Nanobody binding to a Pseudoalteromonas UPF0149 family protein

The surface covered by this nanobody, on a UPF0149 family protein from Pseudoalteromonas, combined helices and loops. Prolines, leucines and methionines supplied nonpolar patches, interspersed with acidic side chains and backbone groups available for hydrogen bonding. Every complex described here was modeled, and every binding outcome was a prediction, not a measurement.

Target sequence, possibly one domain of the protein: MSPTKIRNNVIKLSELSTKQPNYYFIQGYLMGLGALPQMLPPSEWQPDLFGDINLQKESELKYLESLMALYNQSMDKVIQNELKMPAKCSLSKQDYRDSLKPNMPLPSYCKGVLQALKNINKRMLDAGQSRLLIT

Starting nanobody: QVQLQESGGGLVQPGGSLRLSCAASGFTFNILAMRWYRQAPGEEREFVAFILSINGRTNYADSVKGRFTISRDNGKNTLYLQMNSLKPEDTAVYFCVAFSWGQGDSWGQGTQVTVSS

Computed backbone of the complex, before any changes:
Amino acid sequence: MSPTKIRNNVIKLSELSTKQPNYYFIQGYLMGLGALPQMLPPSEWQPDLFGDINLQKESELKYLESLMALYNQSMDKVIQNELKMPAKCSLSKQDYRDSLKPNMPLPSYCKGVLQALKNINKRMLDAGQSRLLIT
Amino acid sequence: QVQLQESGGGLVQPGGSLRLSCAASGFTFNILAMRWYRQAPGEEREFVAFILSINGRTNYADSVKGRFTISRDNGKNTLYLQMNSLKPEDTAVYFCVAFSWGQGDSWGQGTQVTVSS
């Protein structure tokens, strides 16, 4: 499945959801899930990212497939230590303050990462699991 | 890995009812959606219904809408298809399909439904 098709399908999935996160928020969120060495099941992160998802026809299940393809790509990047932000999240030398406005790629990506880390921390504490020593 | 086993198929007269069951086992907590498909002799597989695991939302093919009901039990390890007002054109092998994260689609073996006078 092409990168453009994955992105377009994930955007369409977001449009069918109550939270409607933008694509860069989604990318950041999925990369942030990589901070946990043990994978969270989709039922533990999809509602946090999207809220309620209203798929109305069978052909729209491909949007979930594309989301999981993007998830797998994000986990592969974490494993290979390829932690670069998307190119569109770069600061412009001519107008970097515009690049930091809400809903722009970089702030959205960073908010996505932070939301995923908040979810991970909540799930780990609720499960009573010992945390790895990180500090 | 998800394993699926359908049951409840059989021979029924037009206007009759059947309830299909699909028992899911193995690695089931990653199931994102469950579906019923059917395949009549000489035809391609046809979508019948789906149910989302996350919120229980359902959808149906136009040909079965109002006659068939997809559901899951409280444990969500068994999928059902209640088929009412059956017609000869509903005759097919019915497949349970689980869409699982990391595995894609897992298909059952199918159960035969025959609607005949």

Residues were numbered sequentially along each chain, not by an antibody scheme. Each trial made swaps in the baseline, the best nanobody up to that point, and was compared with it.

Trial 1 combined Phe50Tyr and Asn55Met in CDR2. Phe50 had rested against target Leu55, Lys57 and Glu58, while Asn55 hydrogen-bonded to target Asp52 and the Ile53 backbone. The variant was predicted to bind far worse. It could not be placed reliably on the target, and either swap could have been responsible.

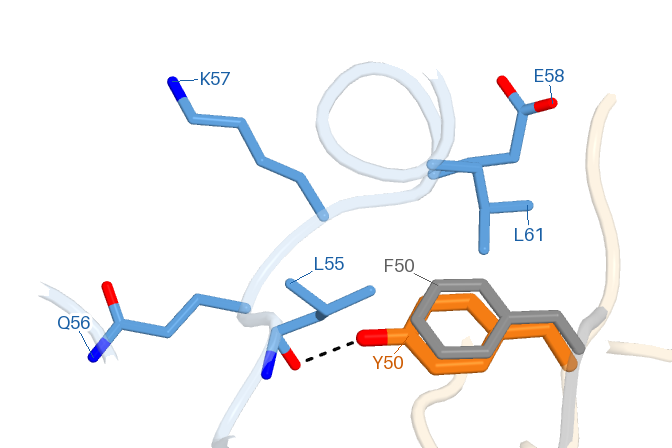
Phe50Tyr near target Leu55, Lys57 and Glu58, with the old side chain gray, the new one orange and target residues blue. Here and below, any dashes link polar atoms that lie close in one sampled model; some don't hold up in repeat predictions, and the text doesn't count them.

Trial 2 made Leu52Met in CDR2, where the leucine had touched target Leu55. The calculation disfavored it. No dependable binding geometry emerged, so contacts could not explain the loss.

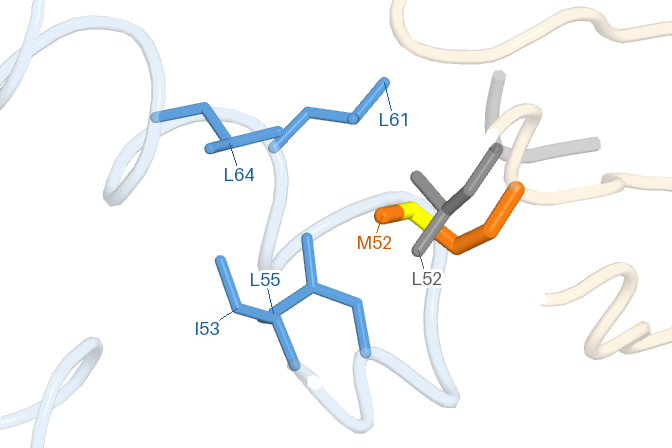
Leu52Met beside target Ile53, Leu55, Leu61 and Leu64.

Trial 3 paired Phe29Leu in CDR1 with Phe50Leu. The first ring had lain against target Pro41, the second against Leu55, Lys57 and Glu58. Predicted binding was worse. The complex was uncertain; smaller side chains may have covered less of the target, but their effects were not separated.

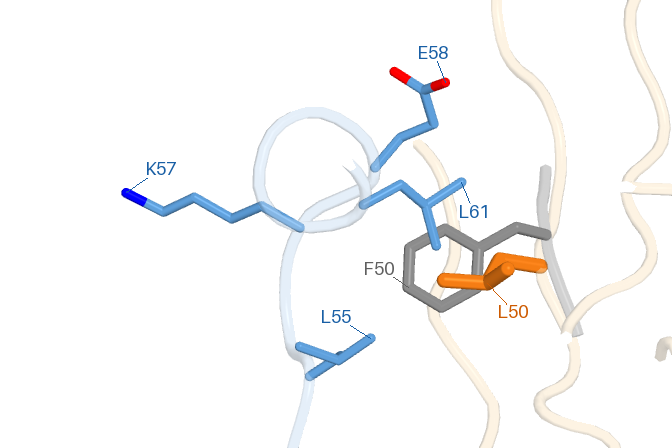
Phe50Leu with target Leu55, Lys57, Glu58 and Leu61.

Trial 4 introduced Leu32Tyr at a CDR1 position that contacted target Pro42. This swap was strongly disfavored by the calculation. The model gave no trustworthy placement, possibly because the large ring and its hydroxyl did not fit the space leucine had occupied.

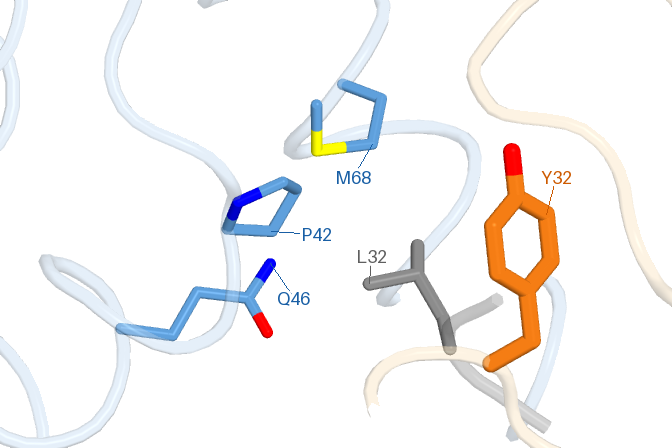
Leu32Tyr laid onto the baseline pose, near target Pro42, Gln46 and Met68.

Trial 5 joined Asn59Leu in CDR2 to Phe99Trp in CDR3. Asn59 had touched target Gln56 and hydrogen-bonded to its backbone, and Phe99 had leaned on target Leu64 and Glu65. The pair was predicted to bind much worse. Its contacts could not be read with confidence. Leucine's side chain cannot hydrogen-bond and tryptophan adds bulk, so either might have hurt.

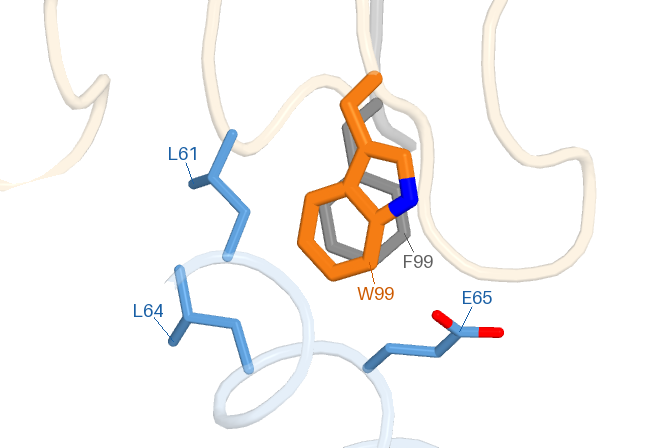
Phe99Trp against target Leu61, Leu64 and Glu65.

Trial 6 tested Leu52Phe, again replacing the leucine next to target Leu55. Predicted binding was about unchanged, and the starting design remained the baseline. The ring reached target Leu64 as well as Leu55, and binder Tyr37 and Phe99 gained packing. However, binder Phe50 lost target Lys57, and binder Asn55 and Arg57 lost their hydrogen bond and salt bridge to target Asp52. The gains and losses plausibly canceled.

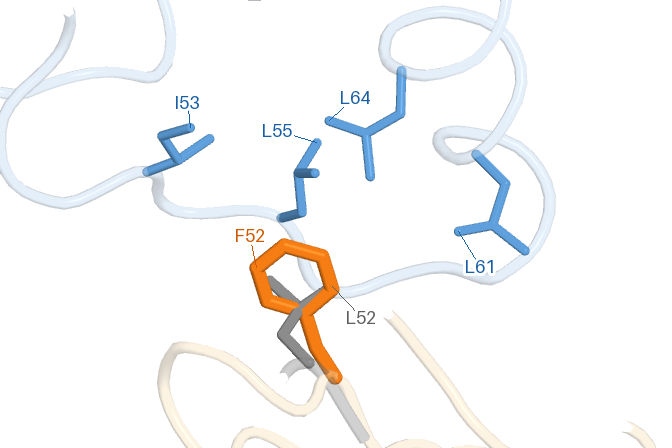
Leu52Phe among target Ile53, Leu55, Leu61 and Leu64.

Trial 7 made Phe50Tyr alone, adding a hydroxyl to the ring that lay on target Leu55, Lys57 and Glu58. The prediction was for far worse binding. No reliable complex resulted; perhaps the hydroxyl was crowded or buried without a partner. This swap could have accounted for trial 1, leaving the effect of Asn55Met unknown.

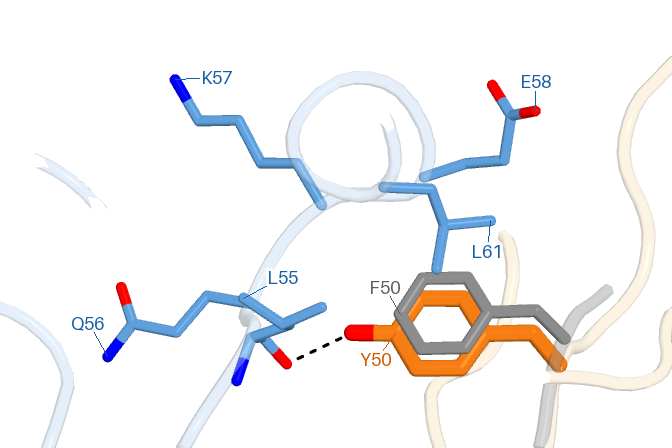
Phe50Tyr alongside target Leu55, Gln56, Lys57, Glu58 and Leu61.

Trial 8 replaced two CDR3 aromatics through Phe99Met and Trp101Gln. Phe99 had contacted target Leu64 and Glu65, and Trp101 had covered target Met39, Pro42, Met68 and Tyr71. The calculation favored the pair, and both swaps entered the baseline. Met99 kept the ring's partners and added target Leu61. Gln101 retained much of the packing while hydrogen-bonding to target Trp45 and the Leu40 backbone. These gains apparently outweighed the loss of a salt bridge from binder Arg35 to target Glu58, and the approach of binder Asp105 to the similarly charged target Glu65.

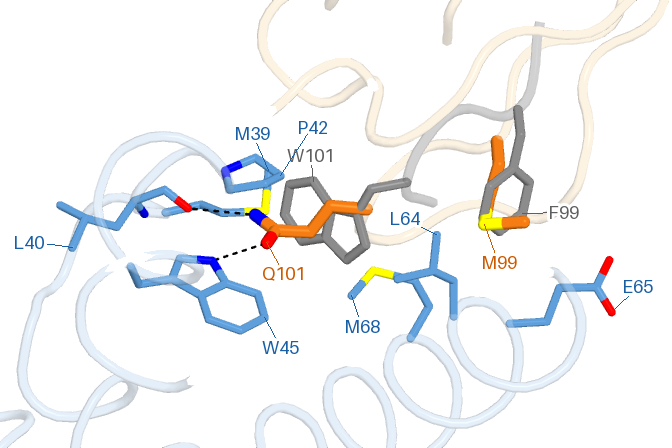
Trp101Gln and Phe99Met with target Leu40, Pro42, Trp45, Leu64 and Glu65.

Trial 9 combined Arg57Tyr in CDR2 with Gly102Lys in CDR3. Arg57 had formed a salt bridge with target Asp52 and touched Asn54, whereas Gly102 only grazed target Met68 and Asn72. This design was predicted to bind far worse. Tyr57 settled against target Leu55, and Lys102 made little contact. Although binder Arg35 regained its salt bridge, binder Asn55 lost its bond to target Asp52 and Gln101 lost its hydrogen bonds. Weakening both polar regions was the likely cause, with neither swap isolated.

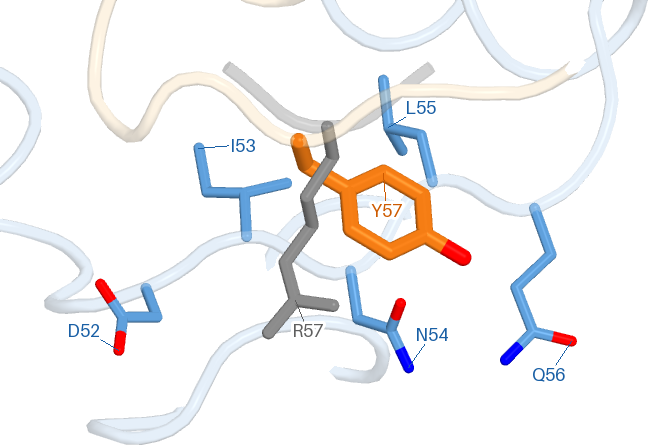
Arg57Tyr beside target Asp52, Asn54 and Leu55.

Trial 10 brought together Leu52Met and Asn59Arg. Leu52 had touched target Leu55, and Asn59 had hydrogen-bonded to the target Gln56 backbone. Better binding was predicted, and both swaps were carried forward. Arg59 hydrogen-bonded to target Asn54 and the backbones of Leu55 and Gln56. Met52 added target Leu64, and binder Ile54 gained target Pro42 and Ser43. Arginine's reach and multiple donors probably suited this loop. Leu52Met alone had been disfavored, but in an earlier baseline, so the gain could not be assigned to arginine alone.

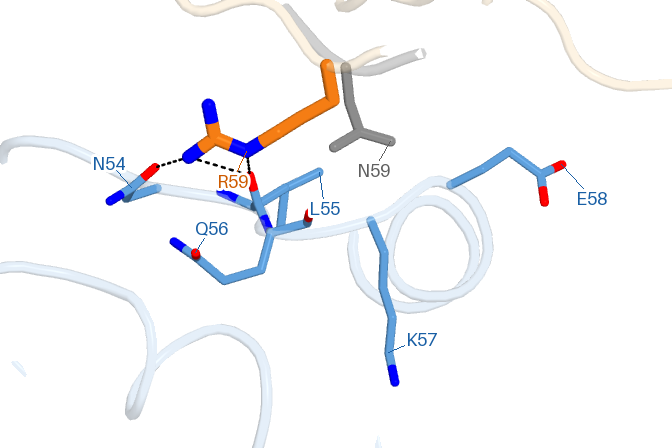
Asn59Arg along target Asn54, Leu55 and Gln56.

Trial 11 made Leu32Tyr and Arg35Lys in CDR1. Leu32 had been in contact with target Pro42 and Met68, and Arg35 with target Leu61. The calculation heavily disfavored the result. Its placement was uncertain, as with Tyr32 alone, so little could be concluded about lysine.

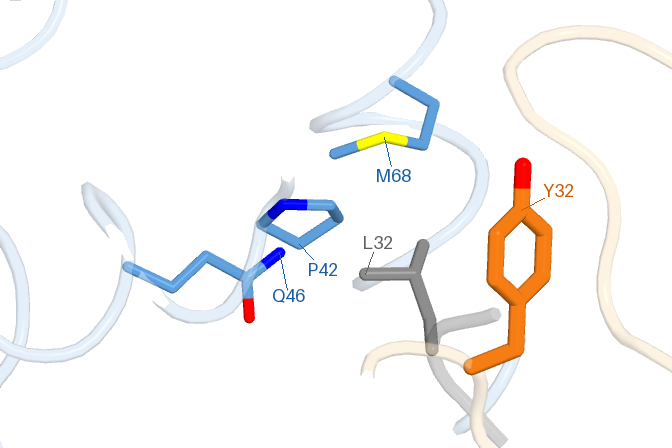
Leu32Tyr superimposed on the baseline pose, with target Pro42, Gln46 and Met68.

Trial 12 paired Phe50Trp with Gln101Leu. Phe50 had spanned target Leu55, Lys57, Glu58 and Leu61, while Gln101 hydrogen-bonded to target Leu40 and Trp45 amid nonpolar contacts. Predicted binding fell sharply. No convincing arrangement was found; an oversized ring, the missing amide or both might have been to blame.

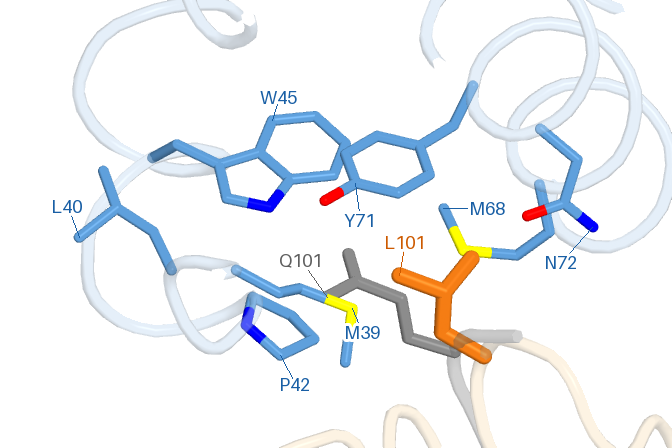
Gln101Leu laid onto the baseline pose, near target Leu40, Pro42, Trp45 and Tyr71.

Trial 13 made the reversal Gln101Trp. Besides its hydrogen bonds, the glutamine had contacted target Met39, Pro42, Trp45, Met68 and Tyr71. The variant was predicted to bind worse. Tryptophan kept most of that packing and reached target Leu67, but made neither hydrogen bond, and binder Ile54 lost target Pro42. This suggested that well-placed polar bonds were worth more here than a larger nonpolar surface.

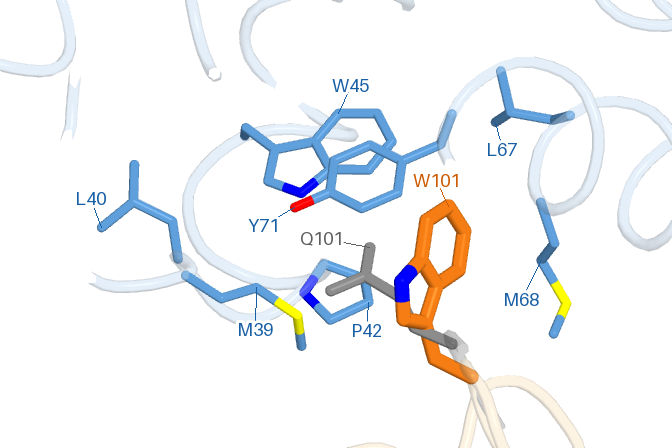
Gln101Trp among target Leu40, Pro42, Trp45, Leu67, Met68 and Tyr71.

Trial 14 introduced Phe29Asp where the ring by then only brushed target Pro41 and Pro42. The swap was favored by the calculation and joined the baseline. Aspartate made equally marginal contact, so the contacts did not explain the gain. A charged group may simply have suited the interface edge better than an underused hydrophobic ring.

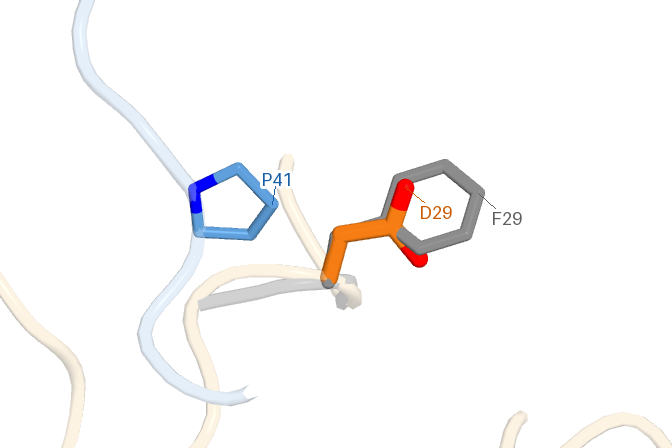
Phe29Asp near target Pro41.

Trial 15 combined Leu32Ile and Gly102Leu. Leu32 had nestled against target Pro42, Leu64 and Met68, and Gly102 had scarcely reached target Asn72. Much worse binding was predicted. Ile32 kept the same partners, Leu102 remained peripheral, and binder Asn30 and Met52 gained packing. However, Arg59 lost its bond to the target Gln56 backbone, and Gln101 lost both target Met39 and its bond to the Leu40 backbone. Altered branching or the loss of glycine's flexibility may have shifted the loops.

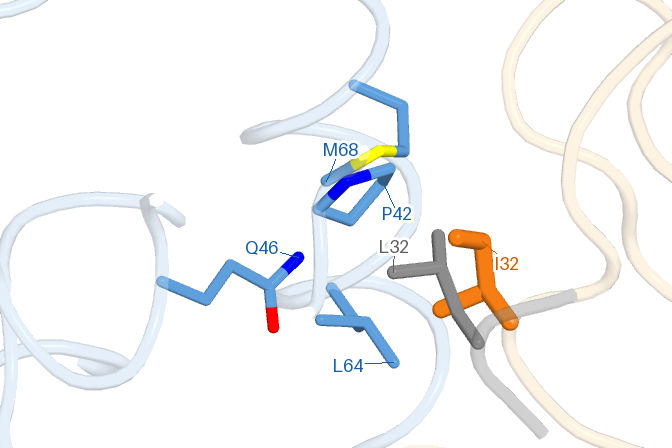
Leu32Ile with target Pro42, Gln46, Leu64 and Met68.

Trial 16 made Asp29Phe and Arg57Asn. Asp29 had skimmed target Pro41 and Pro42, while Arg57 paired with target Asp52 and lay against Asn54. The calculation strongly disfavored this combination. Phe29 rested on target Pro41, but Asn57 hardly reached target Ile53 and Asn54. Losing the salt bridge probably mattered, although undoing the favored Asp29 could also have contributed.

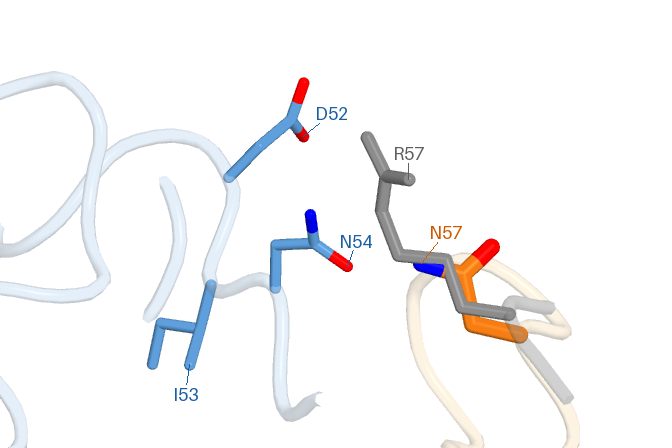
Arg57Asn beside target Asp52, Ile53 and Asn54.

The best design overall came from trial 14 and carried Phe29Asp, Leu52Met, Asn59Arg, Phe99Met and Trp101Gln. It was predicted to bind far better than the start, with a confidently modeled interface.

Final nanobody: QVQLQESGGGLVQPGGSLRLSCAASGFTDNILAMRWYRQAPGEEREFVAFIMSINGRTRYADSVKGRFTISRDNGKNTLYLQMNSLKPEDTAVYFCVAMSQGQGDSWGQGTQVTVSS

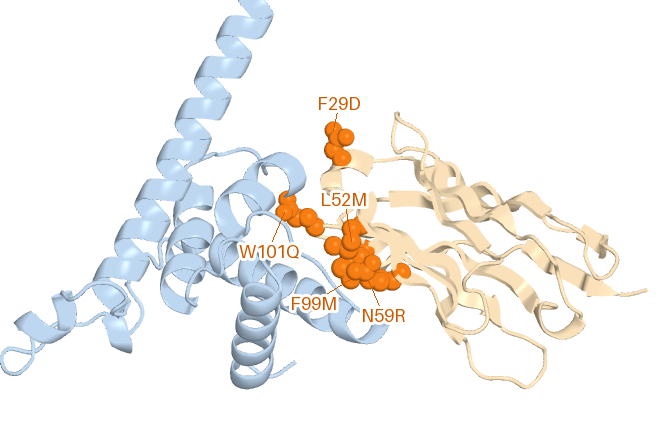
The whole final complex, with the target pale blue, the binder pale orange and side chains that differ from the start as orange spheres.

Against this target, the predictions favored closely fitted nonpolar packing flanked by polar anchors. Binder Leu32, Phe50, Met52, Ile54 and Met99 covered a surface that included target Pro42, Pro47, Leu55, Leu61 and Leu64. Binder Arg35 also met target Leu61, and framework Tyr37 and Phe47 engaged target Glu58. One anchor used the hydrogen-bonding side chains of binder Asn55, Arg57 and Arg59 along the target loop from Asp52 to Gln56, with a positive charge facing Asp52. The other used the amide of binder Gln101 against target Trp45 and the Leu40 backbone. At the edge, binder position 29 fared better as aspartate than as phenylalanine.

The clearest things to avoid in the binder, according to the predictions, were tyrosine at 32 or 50 and tryptophan at 101. Replacing Arg57 or Gly102 was also disfavored, though only in paired swaps. Added packing did not improve predicted binding when it came at the cost of the anchors' hydrogen bonds.